# Editing a minibinder against a RICIN domain-containing protein

The target was a RICIN domain-containing protein from Actinoplanes.

Target sequence: MVPPAADRVGRILGVGGLCLDLNGAVAVDDNHIQVFTCNDTAAQRWTVAADGTLRVMGKCAVAADDGTVRITGCDGRPAAQWRAGGNGTLLQLATGDCLTDPGSGTRSGTGVRIEDCSGAERQRWQLP

Starting binder: MSEEEFFEFRFAALQTLYALYVRAEARGRPEKAEAFRIAIRDAGGSRDPEDVRRIMREAREVAR

This is the structural model for those sequences.
Amino acid sequence: MVPPAADRVGRILGVGGLCLDLNGAVAVDDNHIQVFTCNDTAAQRWTVAADGTLRVMGKCAVAADDGTVRITGCDGRPAAQWRAGGNGTLLQLATGDCLTDPGSGTRSGTGVRIEDCSGAERQRWQLP
Amino acid sequence: MSEEEFFEFRFAALQTLYALYVRAEARGRPEKAEAFRIAIRDAGGSRDPEDVRRIMREAREVAR
Repeated sequence: MVPPAADRVGRILGVGGLCLDLNGAVAVDDNHIQVFTCNDTAAQRWTVAADGTLRVMGKCAVAADDGTVRITGCDGRPAAQWRAGGNGTLLQLATGDCLTDPGSGTRSGTGVRIEDCSGAERQRWQLP
Repeated sequence: MSEEEFFEFRFAALQTLYALYVRAEARGRPEKAEAFRIAIRDAGGSRDPEDVRRIMREAREVAR
């Protein structure tokens, strides 16, 4: 899978129809990314960027050491590199792990994680 | 507290912490801004109302 040739902007949908969401719409470094009921706010408007980053409200999604996904300044770090794979996966390049909704689409407000890629629906995302 | 009530409570807490963060940055208070950034991180990652209450209490102390 190659990176997209151009940025794509829109919602990112997980299993159960929840949206990838910047918690509280607070664009401060280290705040969490979660799944949440879709609400058409800036907190759920993602740029899937040609440079391999996932961006929201001017920040980049980054995998943290504890397995959660946070935001940071877009500074080119490997933990901020993502690739859309087959079957709707979002692969984190630095770890080889997949973006995951640990609640499997059943709980709005659940922080997303990176976990071993298993093919499970909780690791499938619809990109814009 | 119901799940919906908790999300509303956490959202309001995050908005208050963000206002404190912005003010600390505007006033050139990097130690306070850092404390508020950490509070935002910890509150945003919590699903326990008592965690969020403790974080807010501590943030109010820093803001004094």

None of these binders was made or assayed, so every structure and every effect on binding is a computed prediction.

1. The first edit, R10S, fell in helix 1 of the binder, where R10 formed a hydrogen bond with target Q34. Predicted affinity was lower, and the starting design was retained. S10 had no lasting contact with the target, probably because serine, although able to form hydrogen bonds, was too short to span the gap that arginine had crossed.

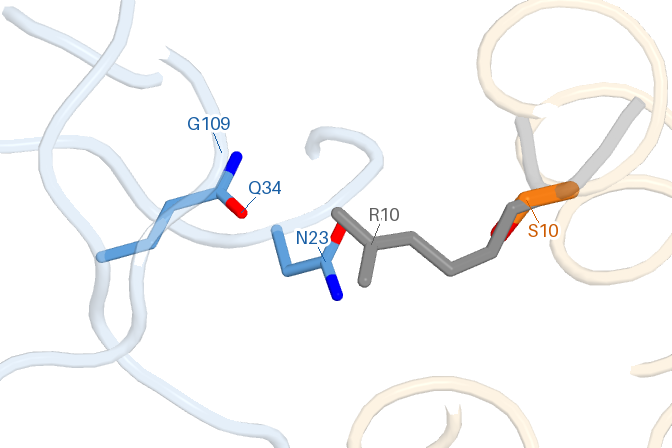
R10S near target N23, Q34 and G109, with the old side chain in gray, the new one in orange and target residues in blue. Throughout, dashed lines are the polar contacts of just the one model drawn; the text counts only contacts that most of the models share.

2. R47G removed a side chain from the binder loop after helix 2. R47 had hydrogen-bonded to the backbone of target G109 while lying near another positive charge, target R107. The edit lowered predicted affinity and was dropped. G47 made no stable contact, which suggested that any relief from charge repulsion was outweighed by the lost bond or by a more flexible loop.

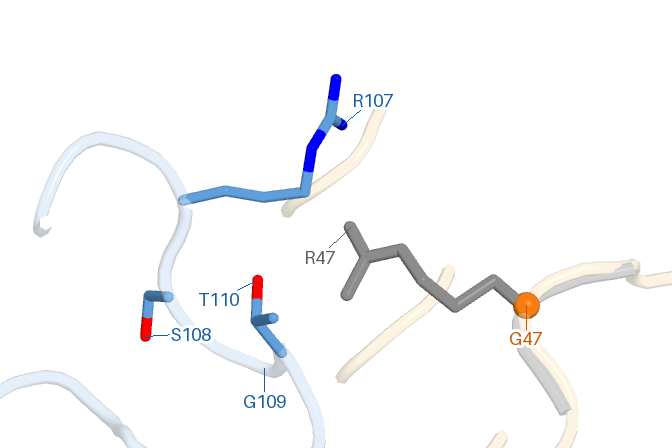
R47G beside target R107, S108, G109 and T110.

3. This step paired L14I in helix 1 with R47K. Binder L14 rested against target N23, and R47 bonded to the target's G109 backbone. The pair had lower predicted affinity and was set aside. I14 lay against target V26 instead, K47 found no steady partner, and binder R37 gained a hydrogen bond to the backbone of target D29. Lysine apparently could not reproduce arginine's bonding, though either edit might have caused the decline.

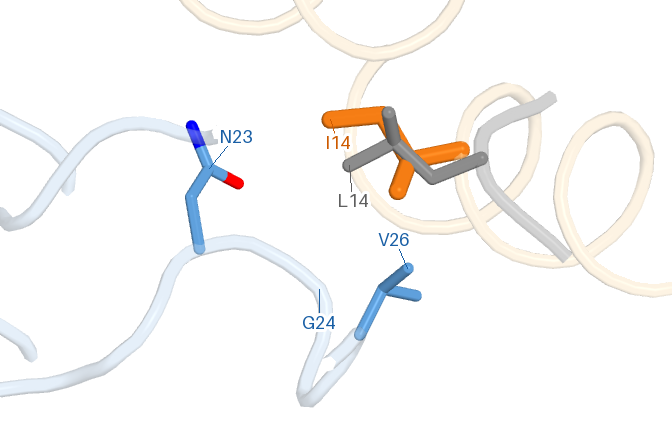
L14I with target N23, G24 and V26.

4. E3W, G44L and G45N were made together. Binder E3, in helix 1, formed a salt bridge with target R107, while G44 and G45, in helix 2, made backbone hydrogen bonds to target N23 and H32, respectively. Predicted affinity was far lower, so the starting design stood. The variant could not be placed reliably on the target. Crowding at the two glycine sites and loss of the salt bridge were both plausible causes.

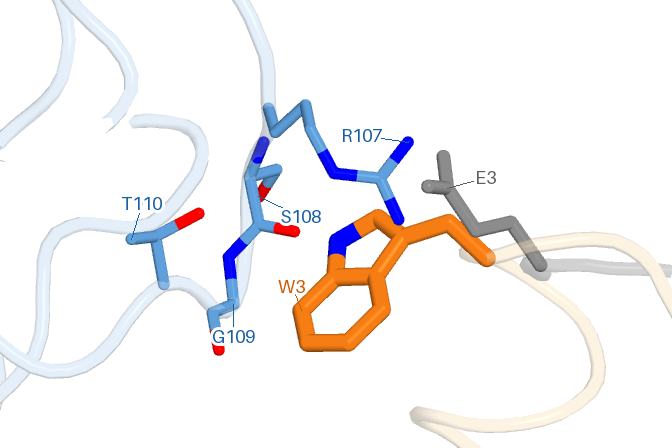
E3W laid onto the earlier design's pose, near target R107, S108, G109 and T110.

5. Next came F7R, G45E and R47L. In helix 1, binder F7 lay against target F36, S108 and G109; G45 bonded to target H32, and R47 to the target's G109 backbone. The combination gave much lower predicted affinity and was discarded. No dependable binding arrangement emerged. Two new charges at closely fitting sites might have been costly, as might a leucine side chain unable to form hydrogen bonds, but their effects could not be separated.

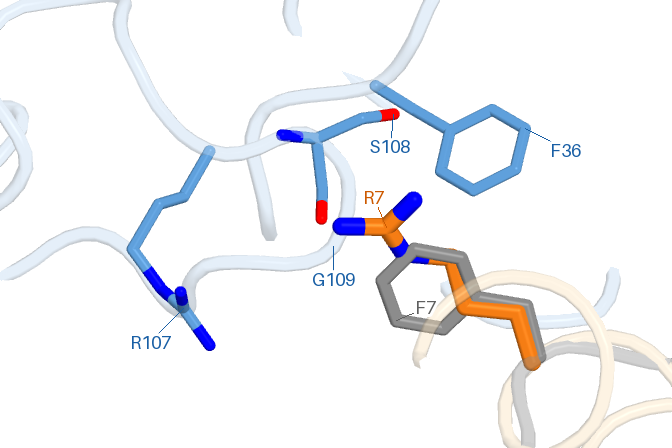
F7R laid onto the earlier design's pose, near target F36, R107, S108 and G109.

6. R47Y replaced the loop arginine that bonded to the target's G109 backbone and sat near target R107. Predicted affinity was higher, and this variant became the best design so far. Y47 hydrogen-bonded to the backbone of target G111, and binder E3 now packed against target R107. Tyrosine probably helped by removing a repulsive charge while still reaching the target backbone, whereas glycine had only removed the charge.

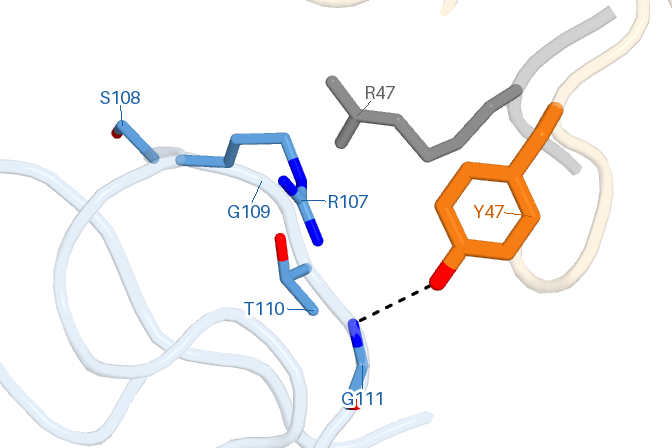
R47Y alongside target residues R107 to G111.

7. Y21V in helix 1 and I40L in helix 2 altered two binder residues that shared a partner. Y21 touched target V28, and I40 touched target V26, V28 and N31. With predicted affinity far lower, neither edit was kept. The modelled complex was too uncertain to assign contacts. Shortening one side chain and moving the branch point of the other may have spoiled the hydrophobic fit around target V28.

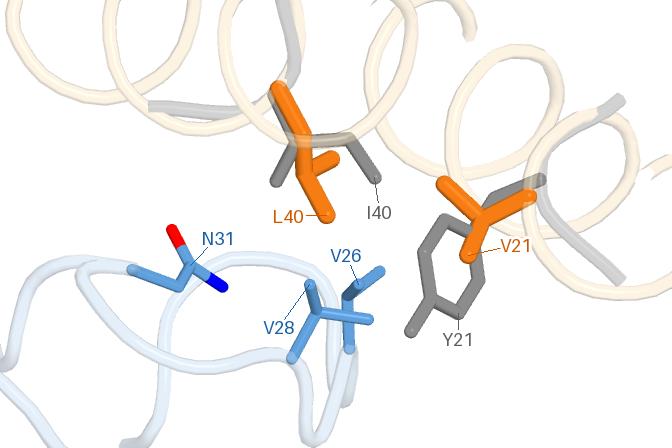
I40L and Y21V laid onto the earlier design's pose, near target V26, V28 and N31.

8. The edit R41H changed a helix 2 residue that leaned on target D30. It left predicted affinity much lower and was not adopted. H41 nevertheless touched target D30, H32 and R70 and formed a hydrogen bond with R70, so the contacts did not explain the result. One possibility was that a mostly neutral ring suited the acidic D30 less well than a flexible, positive side chain.

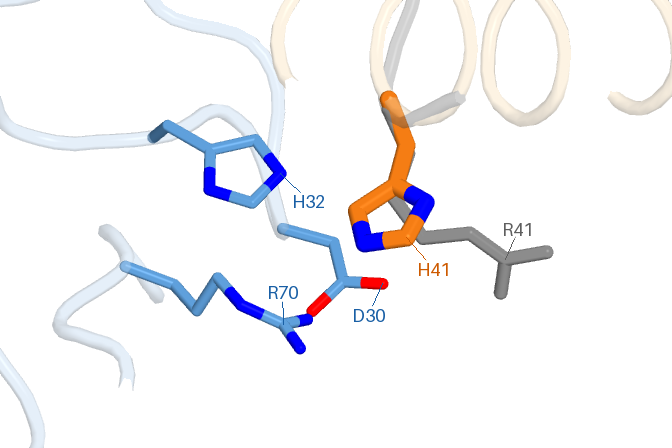
R41H among target D30, H32 and R70.

9. L14P placed proline in helix 1, where the binder's leucine met target N23. Predicted affinity came out far lower, and leucine stayed. The variant had no well-defined position on the target. Proline lacks the backbone amide hydrogen that a helix uses for its internal bonds, so the edit probably distorted the helix as well as removing the leucine contact.

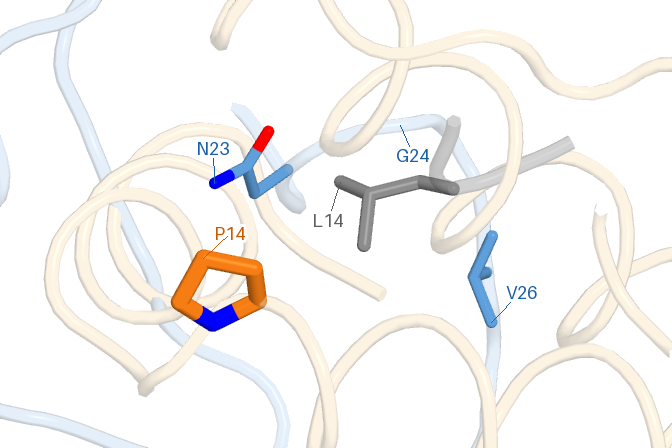
L14P laid onto the earlier design's pose, near target N23, G24 and V26.

10. R10H was combined with G45S. In the best design so far, R10 hydrogen-bonded to target Q34 and the target's G109 backbone, while G45 only grazed target H32. Far lower predicted affinity ruled out the pair. No trustworthy complex was obtained. Histidine may have lacked the reach of arginine, and even serine may have been too large at position 45, but this step isolated neither effect.

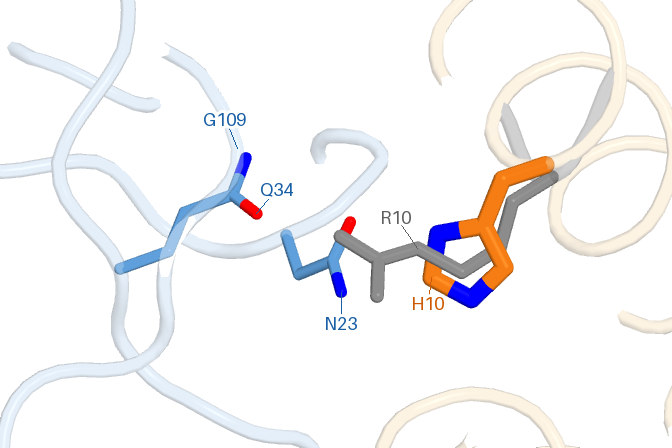
R10H laid onto the earlier design's pose, near target N23, Q34 and G109.

11. G45P changed only the helix 2 glycine that lightly touched target H32. Predicted affinity was much lower, and the edit was dropped. P45 packed against target H32, binder F7 gained contact with target F36, and binder Y47 reached target R107 and bonded to the target's G109 backbone. These added contacts did not account for the loss, which more likely reflected strain from a rigid proline near the end of the helix.

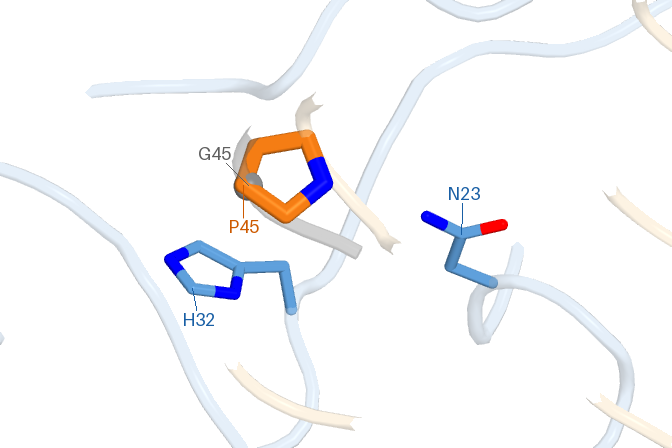
G45P next to target N23 and H32.

12. R37W put tryptophan into helix 2, in place of an arginine that lay against target V28 and formed a salt bridge with target D30. The result was far lower predicted affinity, so R37 remained. The variant could not be positioned with any certainty. The broad, rigid ring probably fitted poorly against this target loop, although this step alone could not distinguish added bulk from lost charge.

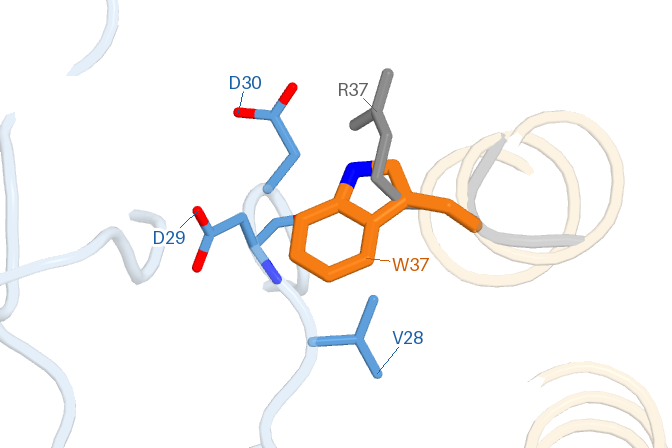
R37W laid onto the earlier design's pose, near target V28, D29 and D30.

13. E3D shortened the acidic side chain near the start of helix 1, which at this stage simply rested against target R107. Higher predicted affinity made this the best design so far. D3 kept that contact and also formed a salt bridge with R107. Since both residues were negative, the likely advantage was geometric, with the shorter aspartate holding its carboxylate in a better position.

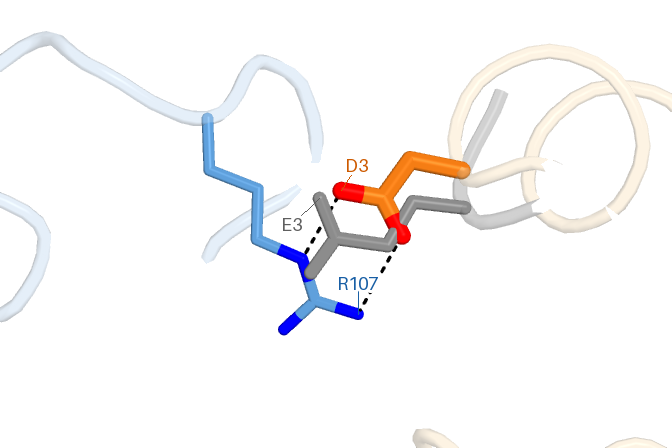
E3D facing target R107.

14. G45Y introduced an aromatic side chain where the binder's glycine brushed target H32. Predicted affinity proved far lower, and glycine was retained. No reliable binding mode was found. Together with the earlier variants at position 45, this suggested that helix 2 needed glycine there, for either its small size or its backbone freedom.

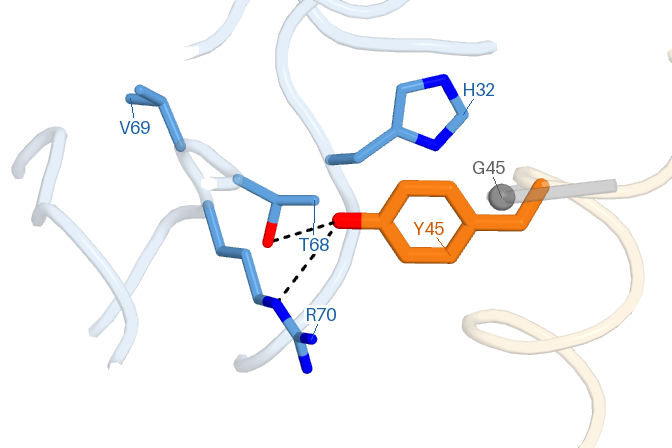
G45Y with target H32, T68, V69 and R70.

15. This step combined D3E, R10K and Y47R. Binder D3 packed and paired with target R107, R10 bonded to target Q34 and G109, and Y47 touched target T110 and bonded to the target's G111 backbone. The set had much lower predicted affinity and was rejected. E3 kept a salt bridge, but K10 only skimmed target N23, and R47, though bonded to target G109, pressed against the like-charged R107. Reversing two earlier gains probably contributed, so the cost of R10K alone was unknown.

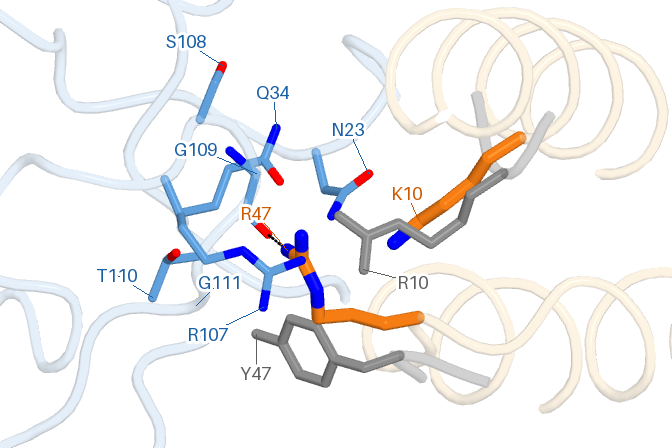
Y47R and R10K near target N23, Q34 and R107 to G111.

16. F7Q, Y18A and I40V each reduced a binder side chain. F7 had touched target R107, S108 and G109; Y18, in helix 1, had covered target V26 and V28; and I40 had met both valines and target N31. Predicted affinity was higher, and all three edits were carried forward. Q7 lightly contacted target F36, S108 and G109, A18 kept target V26, V40 kept the isoleucine's partners, and binder R37 gained contact with target D29. Smaller residues may have let the helices settle more comfortably, but no single edit could be credited.

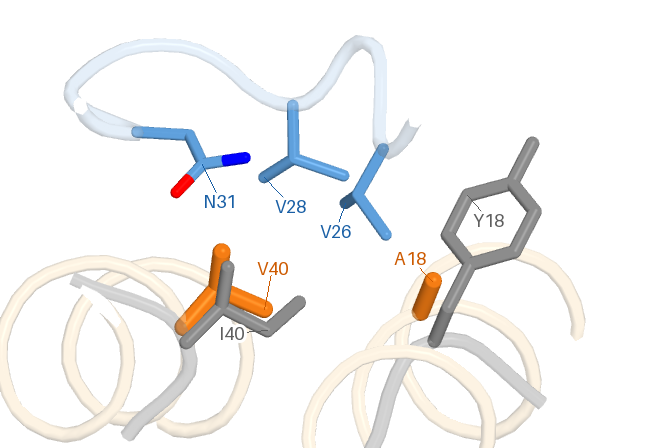
I40V and Y18A beside target V26, V28 and N31.

17. S2T and F11T followed. Binder S2, in the N-terminal loop, had no regular partner, and F11, in helix 1, lay over target G24. The pair gave higher predicted affinity and entered the best design so far. T2 still had no steady contact, and T11 scarcely reached G24, so the contacts offered no clear explanation. An effect on the binder's own fold or exposed surface was possible for either edit.

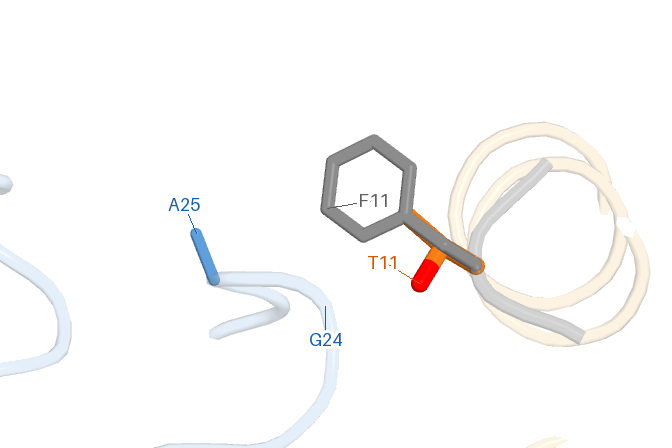
F11T near target G24 and A25.

18. R37Q replaced the helix 2 arginine, which now touched target V28 and D29 and formed a salt bridge with target D30. Predicted affinity was about the same, and R37 was kept. Q37 preserved the packing and exchanged the salt bridge for a hydrogen bond to the target's D29 backbone. Charge therefore seemed dispensable here, making shape the likelier problem with tryptophan in step 12.

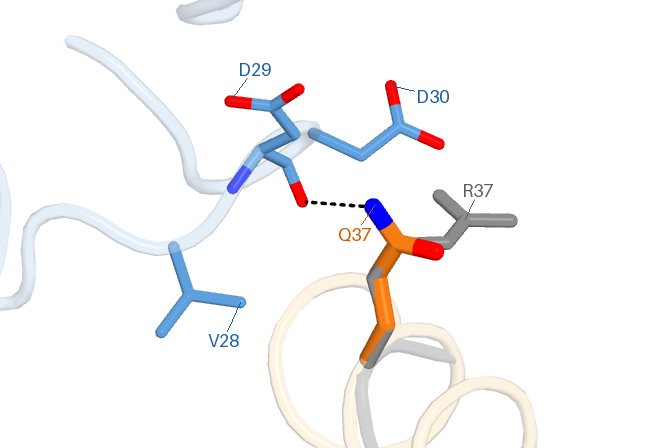
R37Q against target V28, D29 and D30.

19. R41K exchanged one positive residue for another in helix 2. Binder R41 packed against target D30 and the like-charged R70 and made a backbone hydrogen bond to target H32. Predicted affinity hardly changed, so the best design so far stood. K41 kept both packing contacts without the hydrogen bond or the close approach of charges, changes that may have offset each other. Set beside R41H, this pointed to a preference for a long, positive side chain.

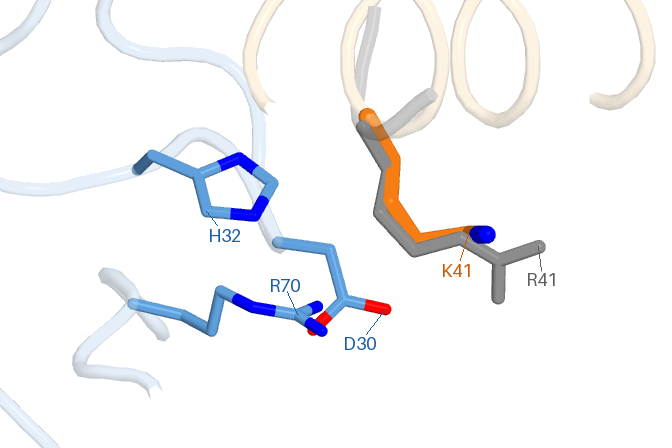
R41K among target D30, H32 and R70.

The best design overall came from step 17. It carried S2T, E3D, F7Q, F11T, Y18A, I40V and R47Y, its interface was modelled with confidence, and its predicted affinity was far higher than that of the starting binder.

Final binder: MTDEEFQEFRTAALQTLAALYVRAEARGRPEKAEAFRIAVRDAGGSYDPEDVRRIMREAREVAR

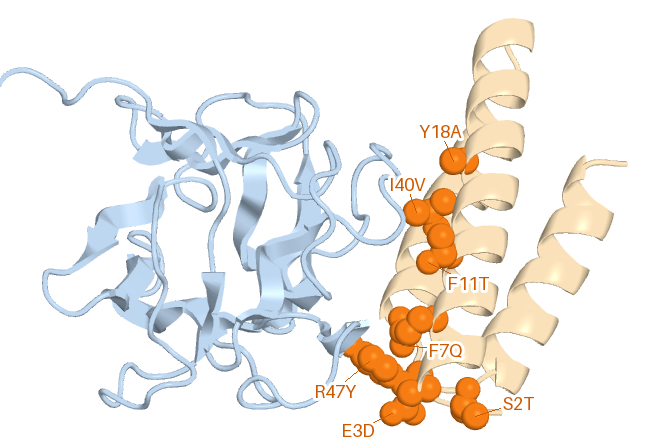
The final complex, with the target in pale blue, the binder in pale orange and side chains that differ from the start as orange spheres.

Against this target, the predictions favored polar side chains of suitable reach along the target's R107 to G111 segment. Binder position 3 did best with a short acid opposite R107, position 10 with arginine spanning target Q34 and the G109 backbone, and position 47 with a neutral tyrosine bonding to the G111 backbone. Around target V26 and V28, they favored a hydrophobic surface made of binder A18, Y21 and V40. Binder Q7 on target F36, L14 on target N23 and Q15 bonded to the target's G24 backbone completed the helix 1 face. The smaller residues at binder positions 7, 11, 18 and 40 were supported only in combinations, and Q15 was never varied.

In helix 2, the predictions favored flexible, polar side chains near target D29 and D30: arginine or glutamine at position 37, and arginine or lysine at 41. They also favored keeping binder G44 and G45, whose backbones bonded to target N23 and H32, with the evidence much stronger for G45. The edits to avoid were proline within the helices, any of the tested replacements for G45, tryptophan at 37, histidine at 41 and shorter side chains at 10. Extra contacts alone were no assurance of higher predicted affinity.